Mutations in a nanobody modelled against a Hymenobacter STAS/SEC14 protein

The starting design was a 118-residue nanobody (VHH) directed at a STAS/SEC14 domain-containing protein from Hymenobacter, possibly one domain of it. Nothing was measured: the structures were predicted, and every judgment of binding was inferred from them.

Target: MPFSALRIYFDNPAGRVLEHPDGYVVILYHPGARVLFELQAFLQHTGQLLHRRGWHKLLSDHRAMTPFSAEERAWILDYWLTRQTEGGTAIVGAGVYPPAHLAQLPAAHLDQPAHLPGITYRFFATPEAAAAWLAQYA

Starting design: QVQLVEYGGGSVQAGGYLRLSCVASGSTAFIAAMGWYRQAPGKERELVASINSDGSTDYADSVKGRFTISRDNAKNTVYLQMNSLKPEDTAVYYCAAWFVFVGLYAYWGQGTQVTVSS

Residues are numbered sequentially along each chain, not by an antibody scheme. The binder's CDR3 lay across a largely hydrophobic surface, with F101 against target W80, I119 and Y121, V102 against the helix bearing target R73 and L77, and L104 among target Y97, H101, L102, L105 and F123. From CDR1, F30 reached target L77, W80 and L81. CDR2 formed a polar edge, hydrogen bonding to target A107, A108 and H115.

1. The first design carried T57I and Y105K, and its predicted affinity was higher than that of the start. In CDR3, Y105 had rested against target R73, whereas K105 hydrogen bonded to it through the backbone, and the bond from binder Y107 to R73 disappeared. Position 57 in CDR2 only grazed target A108 with either side chain. Elsewhere, binder D58 and G103 gained hydrogen bonds to target A108 and Y97, respectively. Neither mutation could be credited alone, and both were carried forward.

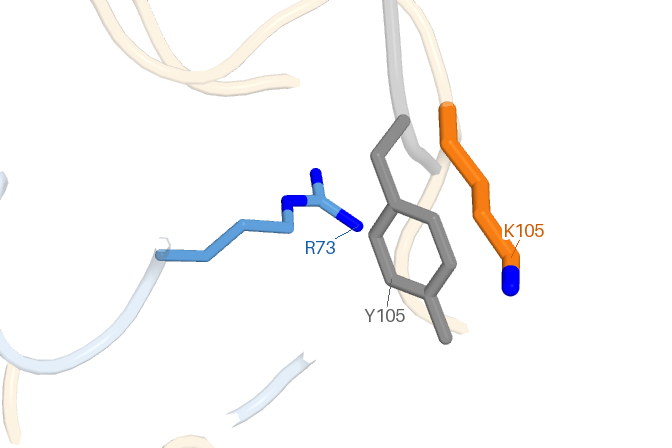
Y105K beside target R73, with the old side chain in gray, the new one in orange and the target in blue. The close-ups each come from a single predicted structure, whose polar contacts are dashed; the text follows the consensus of the predictions, so the two can differ.

2. With F30G, I57T, F99P and K105P, the binder was much less likely to bind, by the model, than the best design so far. F30 had covered target L77, W80, L81, L116 and I119, a surface that glycine could hardly reach, and P99 gave up the phenylalanine's contact with target L77. T57 made no lasting contact, while P105 kept the backbone bond to target R73. Removing two aromatic rings from a hydrophobic surface was the probable cost.

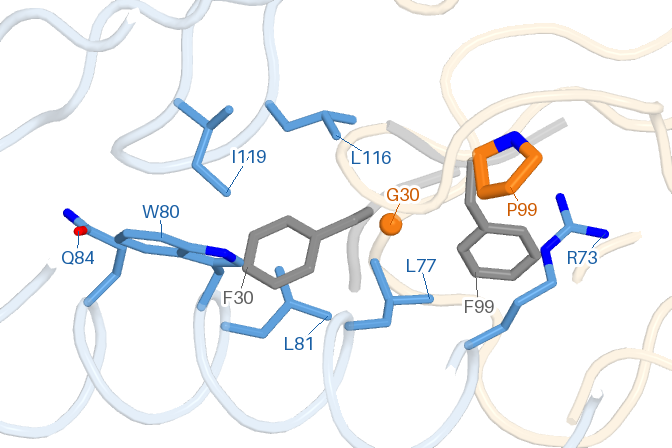
F30G and F99P with target R73, L77, W80, L81, L116 and I119.

3. The calculation strongly disfavored the combination of S53N, S56I, D58N and G103W. In CDR2, N53 lost the serine's hydrogen bond to the backbone of target H115, and N58 lost the aspartate's bonds to target A107 and A108, although I56 settled against target A108 and Q112. In CDR3, W103 reached target H109, A114, Y121 and F123 but gave up the glycine's bond to target Y97. The added bulk apparently did not make up for the lost polar contacts.

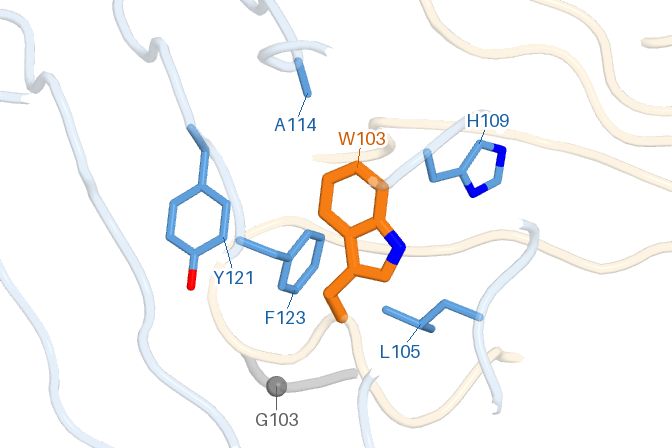
G103W near target H109, A114, Y121 and F123, with the old binder laid onto the new pose.

4. V102I and L104M, both conservative mutations in CDR3, lowered the predicted affinity. I102 still lay against target R73, I76 and L77, and M104 met the same pocket residues as the leucine had. However, the backbone bonds from binder positions 102 and 105 to target R73 were lost, while binder Y107 regained its bond to that arginine. Longer side chains may have nudged the loop out of place.

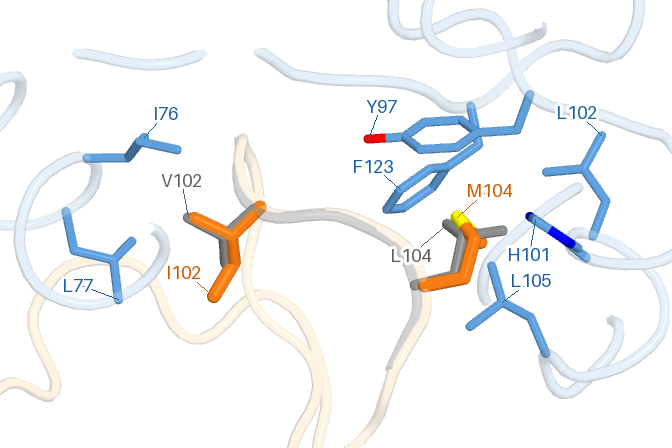
V102I and L104M with target I76, L77, Y97, H101, L102, L105 and F123.

5. Together, D58L, W98Y, V100Y and V102D were predicted to be very harmful. The model could not place this binder reliably, so its new contacts were unknown. D58 had hydrogen bonded to the target backbone, W98 had covered target L105, P106 and H109, and V100 had touched target L116 and Y121. A charge at position 102, beside target I76 and L77, was one plausible liability, since burying a carboxylate is costly.

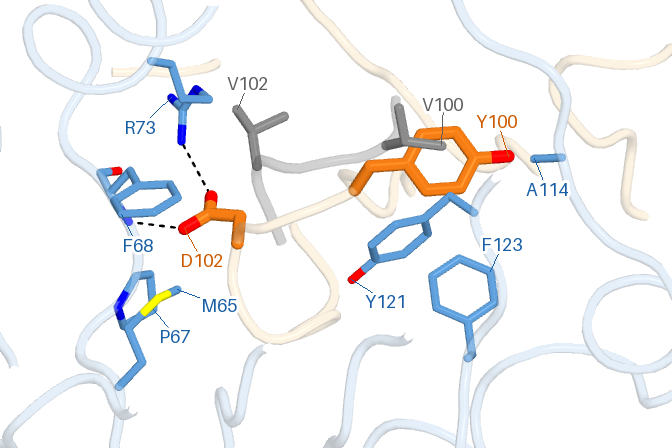
V100Y and V102D with target F68, R73, A114, Y121 and F123.

6. F30L, made alone, was favored by the calculation and joined the best design so far. The leucine kept target L77 and L81 but no longer reached W80, L116 or I119, and the bond from binder G103 to target Y97 lapsed. Meanwhile, binder S27 and Y107 came into contact with target L77. A smaller hydrophobic side chain may have let its neighbors close around that helix, although the contacts did not fully explain the gain.

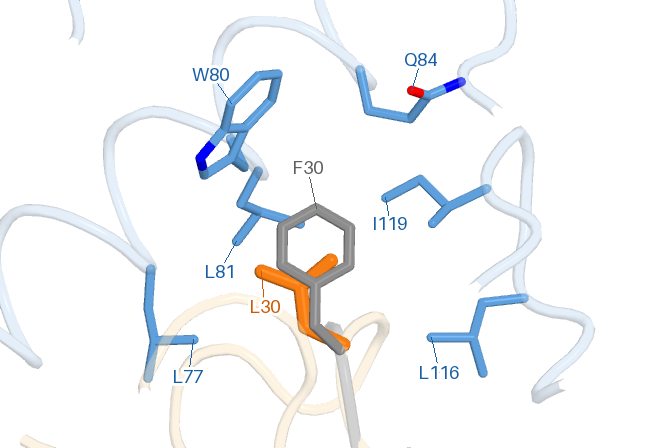
F30L with target L77, W80, L81, L116 and I119.

7. S53N and D54E in CDR2 made the binder less likely to bind, by the model. As in design 3, N53 lost the bond to the backbone of target H115. The longer E54 shifted from target Q112 to H115, bonding to both its backbone and its side chain, and binder S50 and S56 gained bonds to target H109 and Q112, respectively. These additions brought no net benefit, perhaps because serine fitted the backbone edge better.

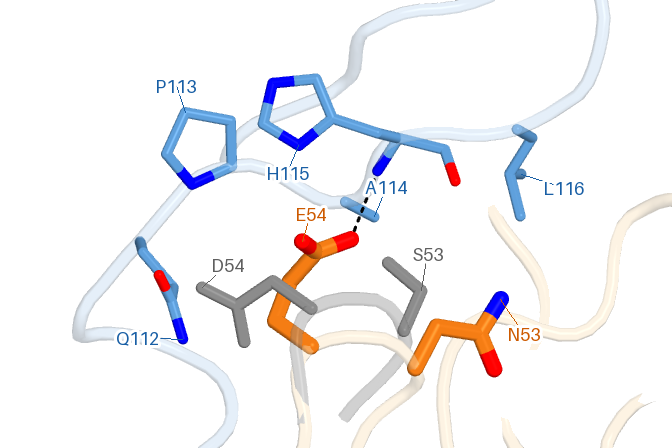
S53N and D54E beside target Q112, H115 and L116.

8. The pair S27M and D58N was expected to hurt. In CDR1, M27 extended the serine's contact with target L77 to D78 and L81. N58 lay along target P106 to A108 and kept the backbone bond to A108, but lost the one to A107. A carboxylate may accept backbone hydrogen bonds here better than a neutral amide does, although the methionine could also have been responsible.

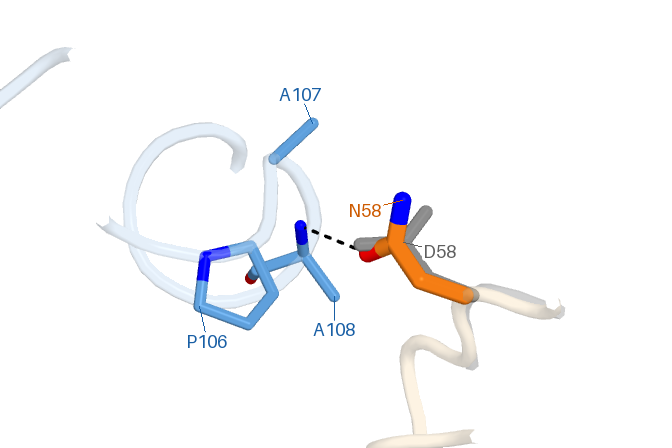
D58N beside target P106, A107 and A108.

9. F101N by itself brought a large fall in predicted affinity. The phenylalanine had sat among target W80, I119 and Y121, and the asparagine stayed near W80 and Y121 but lost I119. CDR1 loosened as well, with binder S27 leaving target L77 and binder L30 leaving target L81. A small polar amide was presumably a poor substitute for a ring in this aromatic, hydrophobic site.

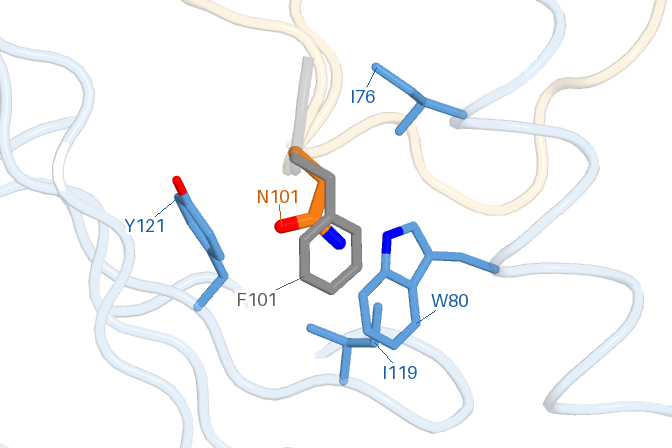
F101N among target I76, W80, I119 and Y121.

10. A design with A33K, S50A, N52W and D58P was heavily disfavored by the calculation. K33 in CDR1 added a bond to the backbone of target H109. In CDR2, however, W52 traded the asparagine's bond to target A108 for nonpolar contact with A108 and H109, and A50 and P58 no longer engaged the target consistently. Binder W98 also left target P106. Stripping CDR2 of polar side chains probably outweighed the lysine's new bond.

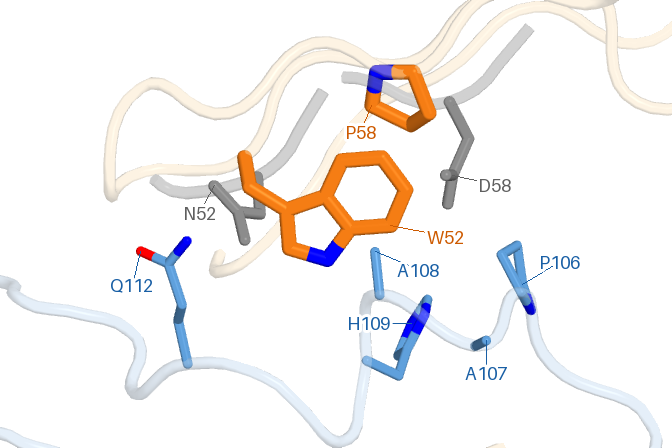
N52W and D58P with target P106, A107, A108, H109 and Q112.

11. L104P alone was predicted to be harmless, though no improvement, and was not retained at this stage. The proline met target Y97, H101, L102, L105 and F123, just as the leucine had. Binder W98 and G103 gained bonds to target Q104 and Y97, while binder N52 and D58 lost bonds to target A108 and A107. The pocket seemed to accept a compact ring, with gains and losses roughly in balance.

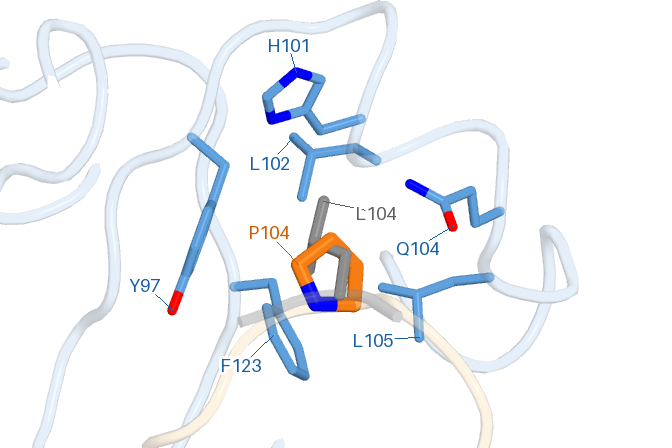
L104P among target Y97, H101, L102, L105 and F123.

12. Predicted affinity was far lower with S53L, D58V, F101I and L104I. L53 and V58 touched target L116 and A108, respectively, but their nonpolar side chains could not maintain the bonds to the target backbone. I101 kept target W80 and I119 but lost Y121, while I104 retained the leucine's partners. Both the polar edge and the aromatic site were probably weakened, in unknown proportions.

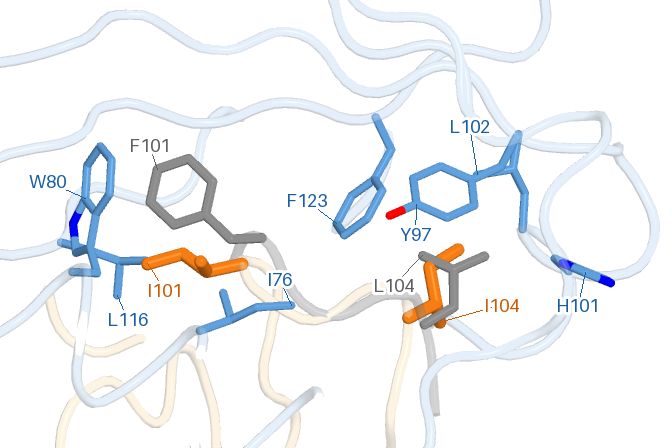
F101I and L104I with target W80, Y97, H101, L102 and F123.

13. S27H, A33I, S56I and L104P were together predicted to be helpful, and all were carried forward. H27 spread from target L77 to D78 and L81, I33 added target P106 to the alanine's contact with H109, and I56 firmed up a glancing contact with target Q112. P104 occupied the same pocket as before. Binder S50 and N52 gained bonds to target H109 and Q112, while bonds to the backbone of target A107 and A108 were lost. Since L104P alone had been neutral, the gain probably involved the fuller packing of the other mutations.

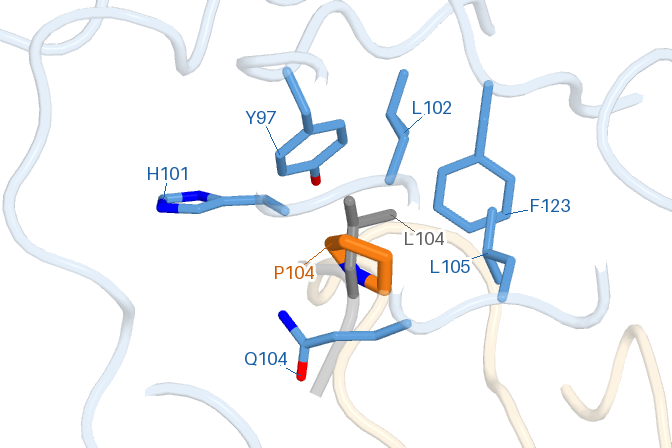
L104P within the pocket of target Y97, H101, L102, L105 and F123.

14. K105Y restored the original tyrosine and left the predicted affinity essentially unchanged, so the lysine stayed. Y105 lost the backbone bond to target R73 and instead hydrogen bonded to target H101, leaning on it and on Q104. Binder V102 and Y107 also loosened their hold on target R73. The exchange looked even, suggesting that lysine itself was not essential in this background.

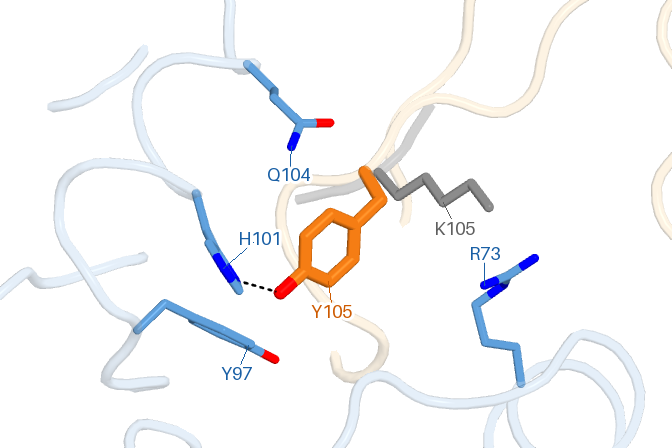
K105Y with target R73, Y97, H101 and Q104.

15. The calculation disfavored S53F with G103V. F53 lay against target L116 and P117 but lost the serine's bond to the H115 backbone. V103 touched target Y97, L105 and F123 but lost the glycine's bond to Y97, and the bond from binder V102 to target R73 also went. As in design 3, enlarging these two small residues seemed to cost more in hydrogen bonding than it returned in packing.

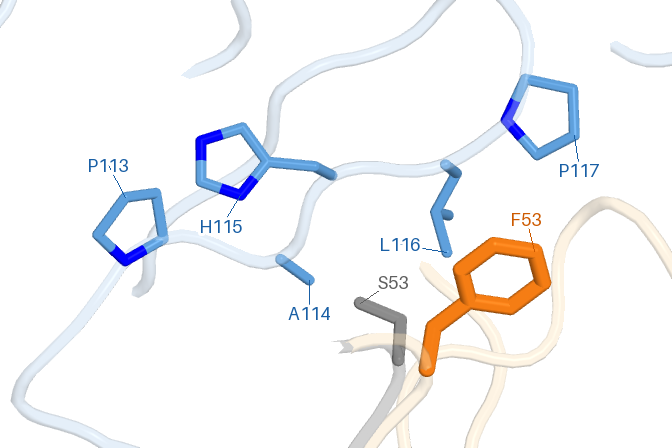
S53F beside target H115, L116 and P117.

Design 13 was the best overall, carrying S27H, F30L, A33I, S56I, T57I, L104P and Y105K. Its interface was confidently modelled, and its predicted affinity was far higher than that of the start.

Final design: QVQLVEYGGGSVQAGGYLRLSCVASGHTALIAIMGWYRQAPGKERELVASINSDGIIDYADSVKGRFTISRDNAKNTVYLQMNSLKPEDTAVYYCAAWFVFVGPKAYWGQGTQVTVSS

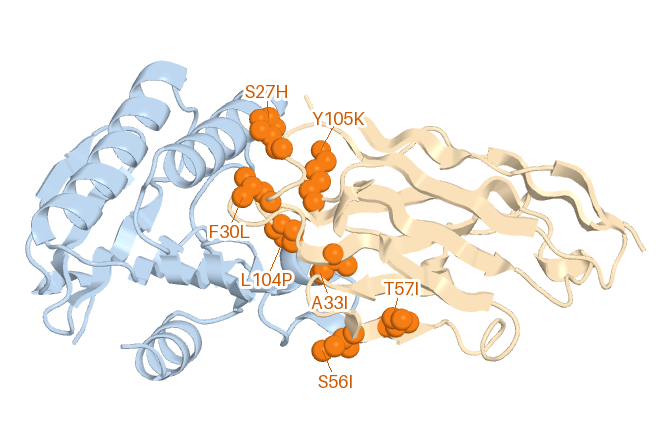
The final complex, with the target in pale blue, the binder in pale orange and the side chains that differ from the start as orange spheres.

The predictions favored an interface built on a hydrophobic CDR3. The clearest preference was for phenylalanine at binder position 101, against target W80, I119 and Y121. The best design also kept W98, F99, V100 and V102, while leucine and proline served about equally at 104. In CDR1, leucine was preferred to phenylalanine at 30, and H27 and I33 accompanied a further gain. Position 105 accepted lysine or tyrosine.

Around this core, the predictions favored small or polar residues: S53 against the backbone of target H115, D58 beside target A108, and G103 bonded to target Y97. Every design that replaced one of them was disfavored, though none was changed alone. The mutations to avoid, by the model, were a small polar residue at 101 and, less certainly, glycine at 30, a charge at 102, and added bulk that displaced hydrogen bonds to the target.